Designing a minibinder for a Rhodobacterales cupin

This site on a cupin type-2 domain-containing protein from Rhodobacterales mixes acidic and basic side chains with histidines, aromatic rings and nonpolar patches. A binder must cover the greasy parts while finding partners for the polar groups it takes out of water. Here an 81-residue minibinder is edited step by step, and each mutant is compared with the running best from which it is made. All structures and binding outcomes are computed, not measured.

Target sequence: MPKFTPETARTEQNTDGPCGAYEALLFSDSGGLTQFGAFVEILPPGSCSSIRHWHATEDEMIYVLAGEVTVHEGAARYTLSPGEAATFPAGVAEGHYLENAGGAPVRYLVIGTRGMADVVTYPDHDRIVRLTRDPETQDIVSREITTFDGTPAGSPYDPE

Starting binder: MRIRPPKILKVKVEIYDEDGKIDEQIVNAYKYSEKEPYEAFVSSPDGEKLPLNLYKDEDDGKLYYDDKYGIEMKLTIIEEN

Predicted structure:
Amino acid sequence: MPKFTPETARTEQNTDGPCGAYEALLFSDSGGLTQFGAFVEILPPGSCSSIRHWHATEDEMIYVLAGEVTVHEGAARYTLSPGEAATFPAGVAEGHYLENAGGAPVRYLVIGTRGMADVVTYPDHDRIVRLTRDPETQDIVSREITTFDGTPAGSPYDPE
Amino acid sequence: MRIRPPKILKVKVEIYDEDGKIDEQIVNAYKYSEKEPYEAFVSSPDGEKLPLNLYKDEDDGKLYYDDKYGIEMKLTIIEEN
């Protein structure tokens, strides 16, 4: 399959989302990879990658390409510069998210494994998301959202 | 794999019967990835929460839905992020 560049890769972006603006260059999806996802994320100043979360079955890592990003992981807070990485092993109940607390955009590669099922915990929002994936395409085919007590609930991203 | 924040639409839903508009509500619709529709819950006239998939037409920007409940609705995007 062909070479992909920032200009030819599929993209996803939001200019005013629940965690601020972002752009994602969806390289793994552009190339039809299914066993893991990999994308480049660009955060302008003030944006976060997500709300705090952790995965039961899927590993994540990031690798900084340009700029500086702040990593929030449990009680820890640290910065990464170009060439530095953070890893978030599956099953480690230390919720994490990334923040651009600086004055310039940051770019980093995000890599995550894909399993047939995962449980994503959002500890600050009393939400657990249980998802399953198609075994061949790895597309999400079901998503169930509950509180920690197991009561059906709305999105962890529900505004106020 | 890290899940990016969803796109969120604020949608005005107008419900009609044979005599005209019988209900109006505002709901949030969430799109978790480029491959998924927007997901929302719409209250029926009886107060039951009905899951609904919404699809944004790329050419005209209008929303449509699968008519699995036999309910005539008009959907208007009032806020997008």

Evaluate the effect of R4Y and I8K on the binder's predicted affinity for the target.

Prediction: Affinity decreases. In the starting binder, Arg4 lies in the N-terminal loop, forming a salt bridge with target Glu12 and resting against Tyr22 and Phe39. Binder Ile8, in the first strand, touches target Pro18. The mutant cannot be placed reliably, and neither edit can be blamed alone.

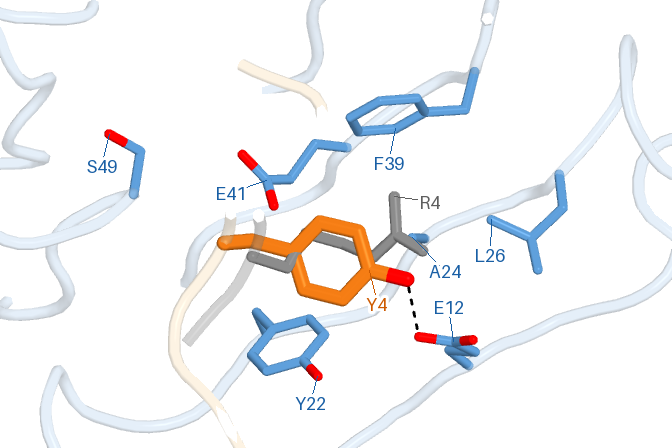
R4Y near target Glu12, Tyr22 and Phe39, with the old side chain gray, the new one orange and target residues blue. These views use one predicted model apiece and draw its polar contacts as dashes; the text follows the consensus of the predictions, so the two can differ.

With P6I, would the modelled binder hold the target more firmly?

Prediction: Yes, more firmly. Binder Pro6, in the first strand, touches target Tyr157; isoleucine instead meets Glu12 and hydrogen-bonds through its backbone to Asn14. The binder shifts: its Ile3 gains backbone hydrogen bonds to target Tyr122 and Tyr157, while its Arg4 now pairs with target Glu41 in place of Glu12. Removing proline's constraint may let the neighboring loop settle better. P6I is carried forward.

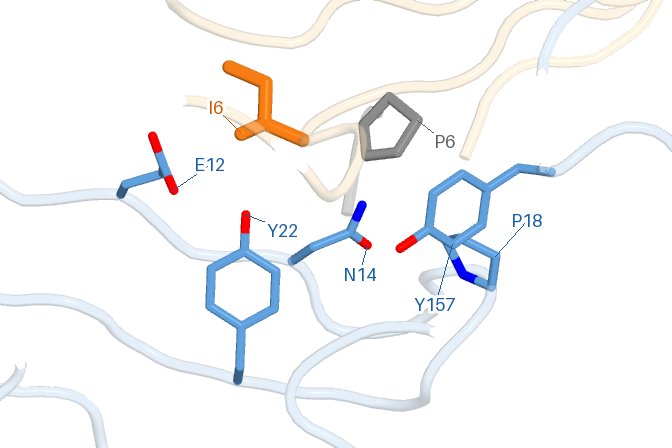
P6I near target Glu12, Asn14 and Tyr157.

Do I3D and E36D bring about stronger predicted binding than that of the running best?

Prediction: No, binding weakens. Binder Asp3 hydrogen-bonds to target His53 and His55, but loses the backbone bond to Tyr122 and brings negative charge close to Glu60. In another binder loop, shortening Glu36 removes a salt bridge with target Arg143. Either change could be costly.

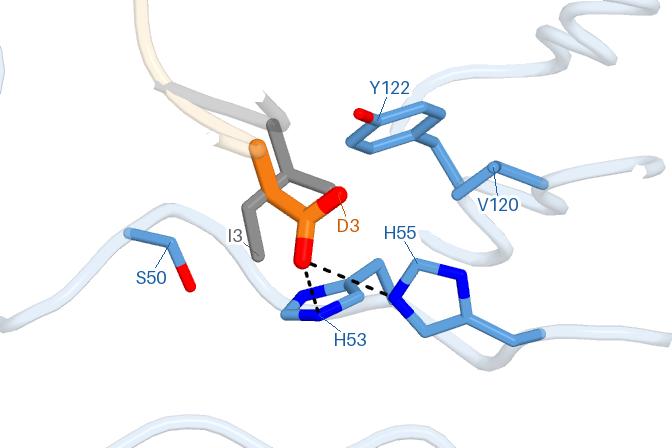
I3D near target His53, His55 and Tyr122.

In which direction do R4V and F41W push predicted binding?

Prediction: Sharply downward. Binder Val4 touches target Pro18 and Ser50 but cannot reproduce arginine's salt bridge with Glu41 or its hydrogen bond to the Ser49 backbone. In the binder's third strand, Trp41 trades target Pro152 for Ile145. The lost polar bonds are a plausible cause, though the edits are not separated.

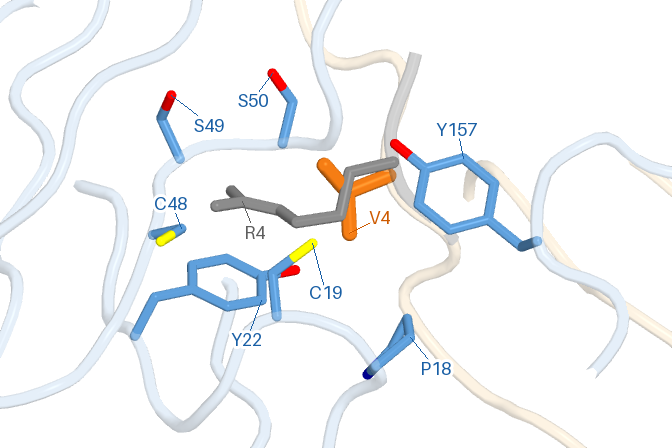
R4V near target Pro18, Ser49 and Ser50.

Is I3F expected to make this a weaker binder?

Prediction: Yes, weaker. Binder Ile3 sits against target Ser50 and His53. Phenylalanine reaches His55, Leu131 and Ile140 instead, and the backbone bond to Tyr122 disappears. The larger ring may find room only by pulling the loop out of position.

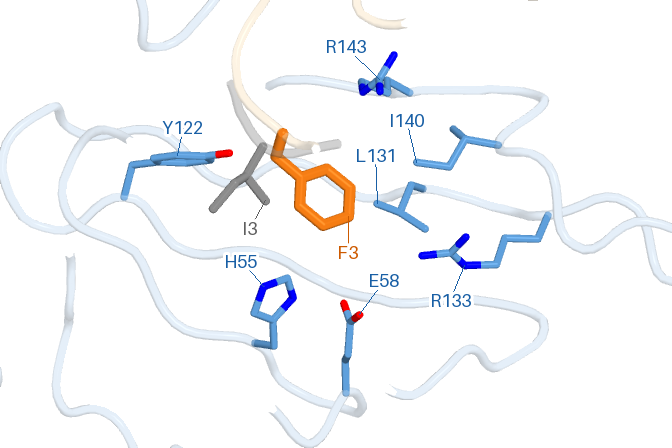
I3F near target His55, Tyr122, Leu131 and Ile140.

With R4W, does the modelled binder become less sticky toward the target?

Prediction: Yes, much less sticky. No dependable bound arrangement emerges. This single edit isolates binder Arg4, and suggests that a bulky neutral ring cannot replace a flexible cation reaching target Glu41 and Ser49.

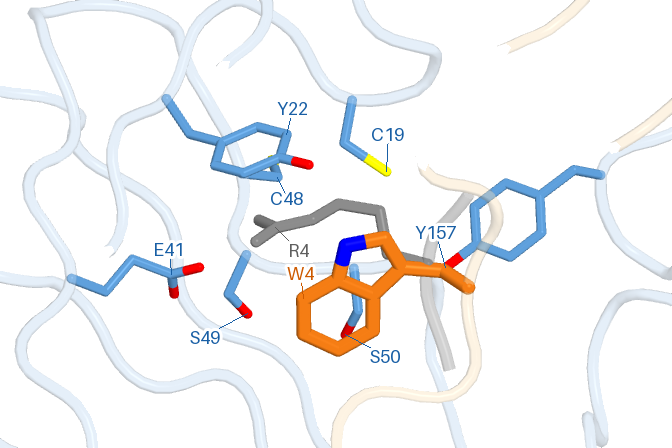
R4W near target Tyr22, Glu41 and Ser49.

How does R2L affect the binder's predicted affinity?

Prediction: Affinity increases. This binder loop position gives up a salt bridge with target Glu12 for contact with Ile140, keeping its backbone bond to Arg143. Binder Arg4 also gains contact with target Tyr157. Covering a nonpolar patch is probably worth more here than the lost ion pair. R2L joins the running best.

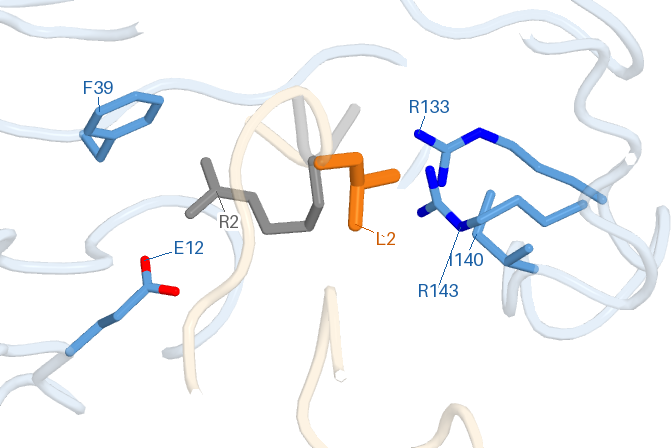
R2L near target Glu12, Ile140 and Arg143.

Does R4F bring about stronger predicted binding than that of the running best?

Prediction: No, binding weakens greatly. Binder Phe4 lies against target Tyr22 and Tyr157, just as arginine does, but bonds to neither Glu41 nor the Ser49 backbone. Binder Ile3 also leaves target Ser50. Since the tyrosine contacts survive, arginine's polar bonds appear to be what matters most at this position.

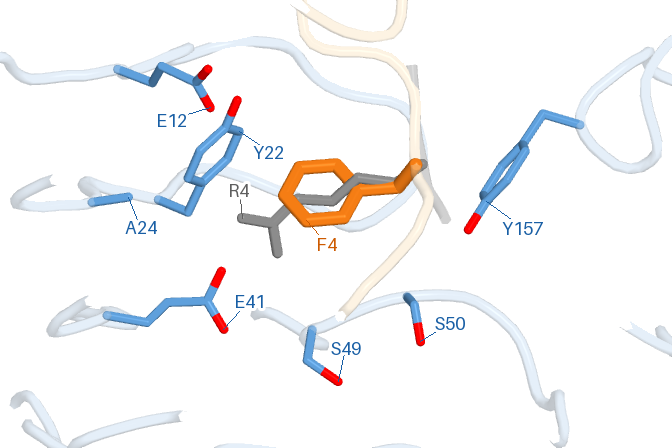
R4F near target Tyr22, Glu41, Ser49 and Tyr157.

In which direction do P5I and F41T push predicted binding?

Prediction: Steeply downward. In the running best, loop residue Pro5 rests on target Pro18 and Tyr157, while binder Phe41 covers target Pro152, Ala153 and Gly154. The mutant has no trustworthy placement, so a loosened loop and a lost aromatic surface both remain possible causes.

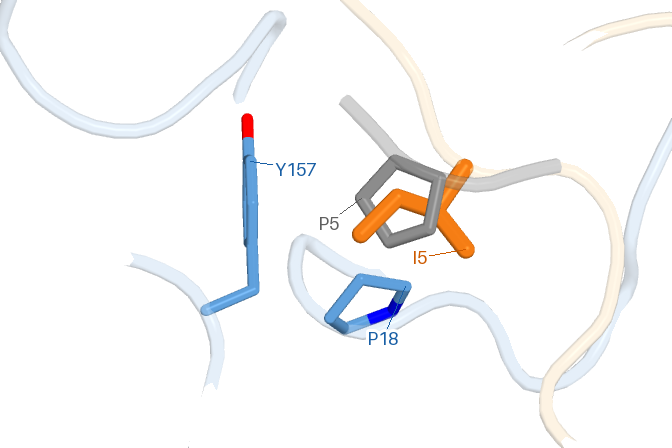
P5I near target Pro18 and Tyr157.

Are M1I and P5W expected to make this a weaker binder?

Prediction: Yes, far weaker. Before the edits, binder Met1 touches target Gly37, Phe39 and Arg114, and binder Pro5 meets target Pro18 and Tyr157. Where the mutant would sit is uncertain. Branching at the loop's start or added bulk at position 5 could spoil the fit.

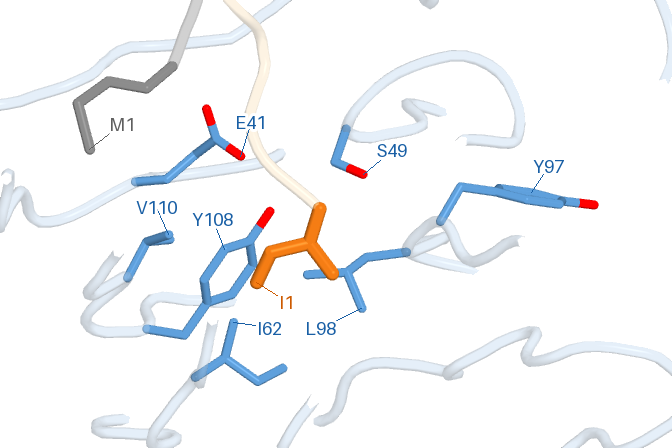
M1I laid onto the earlier design's pose, near target Glu41, Ile62 and Val110.

With L2R and E36D, does the modelled binder become less sticky?

Prediction: Yes, far less sticky. The restored binder Arg2 leaves target Ile140 and Arg143, pairing with Asp29 but approaching the like charge of Arg114. Binder Asp36 again loses the salt bridge to target Arg143 and only grazes Ile140. The first edit undoes an earlier gain, and the shorter acid may add to the cost.

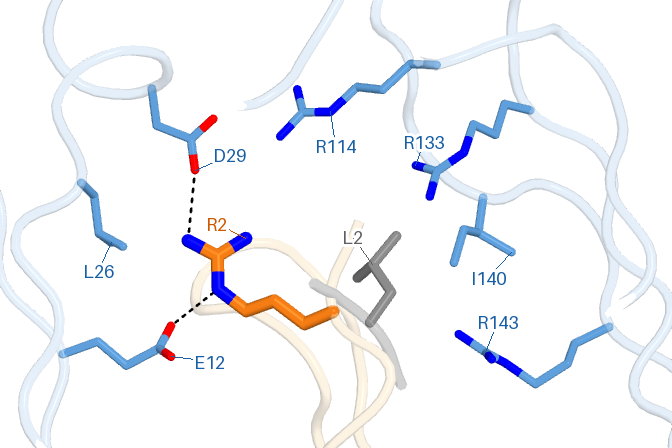
L2R near target Asp29, Arg114 and Ile140.

What effect does K35Y have on predicted affinity?

Prediction: Affinity decreases. Binder Lys35, in a loop, forms a salt bridge with target Asp139. Tyrosine instead touches and hydrogen-bonds to target Arg10, which apparently does not repay the lost charge pairing.

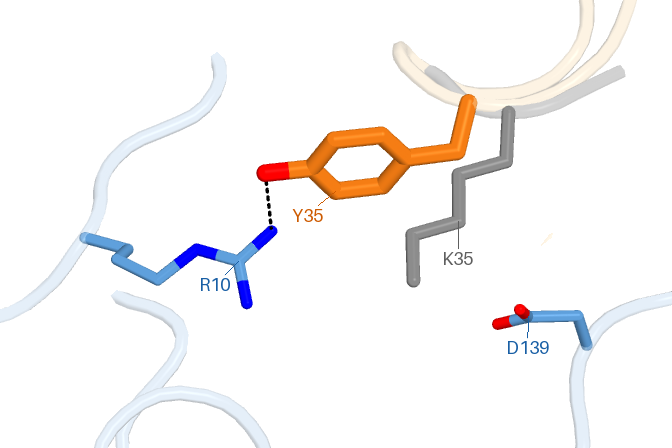
K35Y near target Arg10 and Asp139.

With R4A and Y30V, would the modelled binder hold the target more firmly?

Prediction: No, much less firmly. The binder shifts, and its Ala4 makes backbone bonds to target Tyr22 and Ser49 but cannot pair with Glu41. In the binder's second strand, Tyr30 covers target Ser155, Tyr157 and Asp158, whereas valine only brushes Ser155. New hydrogen bonds from binder Met1 and Asn28 seem too little to offset these losses.

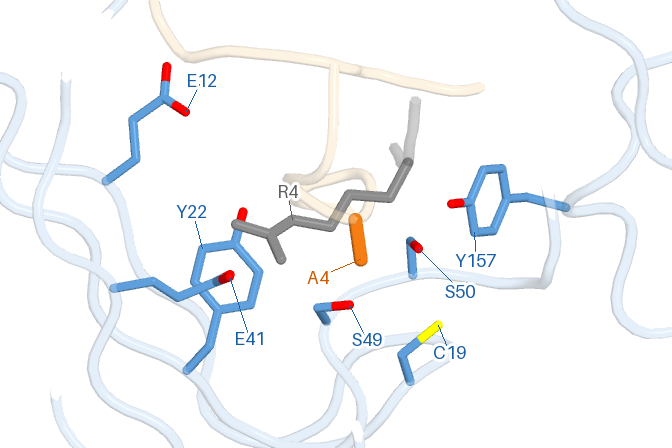
R4A near target Tyr22, Glu41 and Ser49.

Do L2N and I3T bring about stronger predicted binding than that of the running best?

Prediction: Yes, stronger binding results. Binder Asn2 stays against target Ile140 and hydrogen-bonds to Arg133, though the backbone bond to Arg143 goes. Binder Thr3 keeps contact with target His53 and both backbone bonds to the tyrosines. Nearby, binder Met1 gains target Val110 and a backbone bond to Glu58, and binder Arg4 adds a salt bridge with target Glu12. The whole loop may seat better, with neither edit separately credited. Both are carried forward.

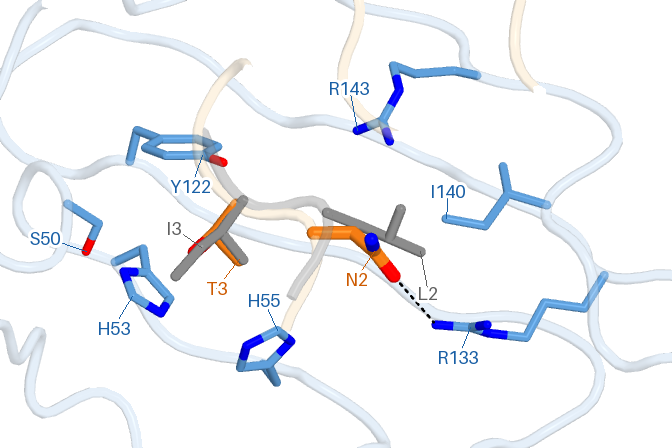
I3T and L2N near target His53, Tyr122, Arg133 and Ile140.

In which direction do E39D and S43I push predicted binding?

Prediction: Upward. Both positions lie in the binder's third strand. Either acid at 39 only skims target Arg143 and Ile145, and neither residue at 43 touches the target consistently. Binder Lys49 gains contact with target Thr151, while binder Tyr30 loses a bond to the backbone of target Tyr157. These contacts do not clearly explain the gain. Both edits are kept.

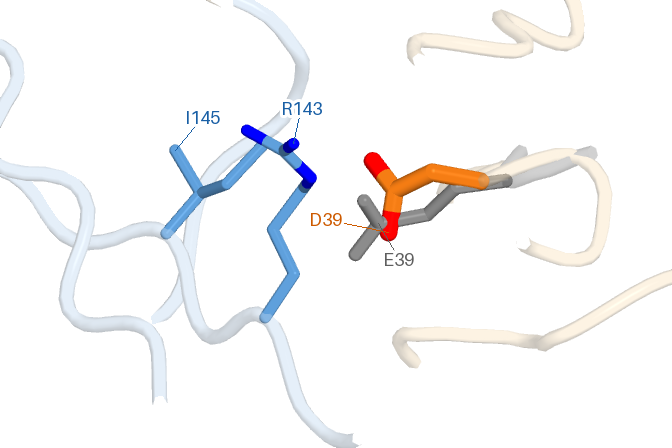
E39D near target Arg143 and Ile145.

Are T3F and R4V expected to make this a weaker binder?

Prediction: Yes, much weaker. Binder Phe3 moves to target His55, Leu131 and Ile140, losing the backbone bonds to Tyr122 and Tyr157. Binder Val4 forfeits the salt bridges with target Glu12 and Glu41 and the bond to Ser49. New nonpolar contacts seem a poor substitute for this polar network.

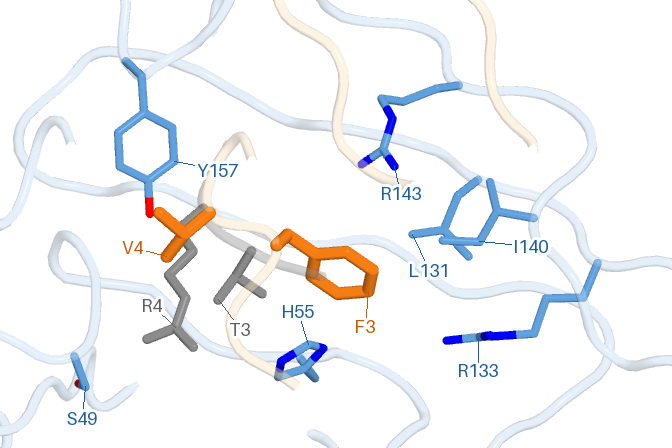
T3F and R4V near target Ser49, His55, Leu131 and Ile140.

With R4K and F41Q, does the modelled binder become less sticky?

Prediction: Yes, less sticky. Binder Lys4 still bonds to target Glu41 and Ser49, but not Glu12, perhaps because its single amino group spans less than arginine's broad tip. Binder Gln41 keeps target Ala153 and Gly154 but loses Pro152. Either edit could be responsible.

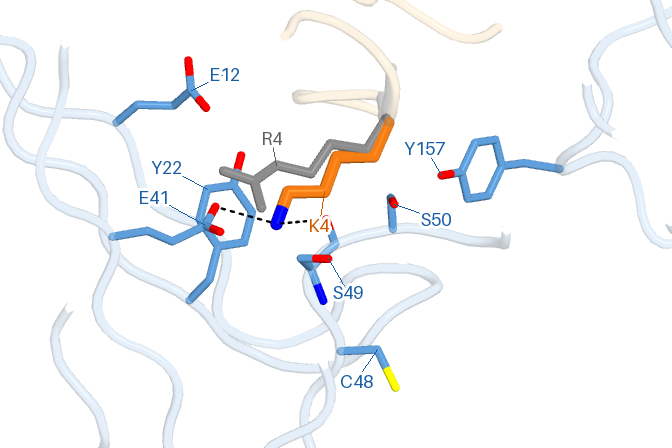
R4K near target Glu12, Glu41 and Ser49.

How do T3E and K35R affect predicted affinity?

Prediction: Affinity decreases. Binder Glu3 touches target His53 and His55 but loses the backbone bond to Tyr122. Binder Met1 parts from target Glu58, and binder Arg4 loses its salt bridge with target Glu12. Because binder Arg35 preserves the pairing with target Asp139, T3E is the likelier cause, though it is not tested alone.

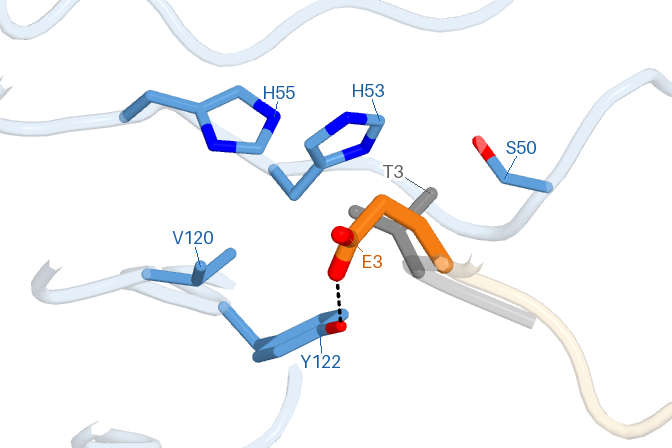
T3E near target His53, His55 and Tyr122.

The overall best design carries R2N, I3T, P6I, E39D and S43I. It is predicted to bind far better than the starting binder, and its interface is modelled with confidence.

Final binder: MNTRPIKILKVKVEIYDEDGKIDEQIVNAYKYSEKEPYDAFVISPDGEKLPLNLYKDEDDGKLYYDDKYGIEMKLTIIEEN

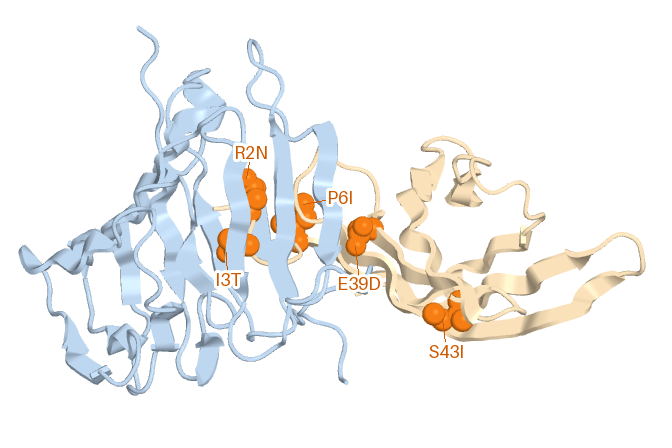
The whole final complex, with the target pale blue, the binder pale orange and side chains that differ from the start as orange spheres.

The predictions favor a binder anchored by its N-terminal loop. Arginine at position 4 has the clearest support: it pairs with target Glu12 and Glu41 and bonds to the Ser49 backbone, and every mutant replacing it fares worse. Position 3 suits a compact, uncharged residue such as threonine that preserves backbone bonds to target Tyr122 and Tyr157. Position 2 suits asparagine or leucine against target Ile140, and position 6 prefers isoleucine to proline. Binder Met1 and Pro5 supply nonpolar contact, although neither is tested alone.

Beyond that loop, the favored design keeps aromatic rings at binder positions 30 and 41 against the target's C-terminal stretch, a positive charge at 35 for target Asp139, and a glutamate at 36 long enough to reach target Arg143. The predictions argue against neutral side chains at position 4, against acids or phenylalanine at position 3, and against buying extra nonpolar contact at the expense of the polar bonds those two positions make.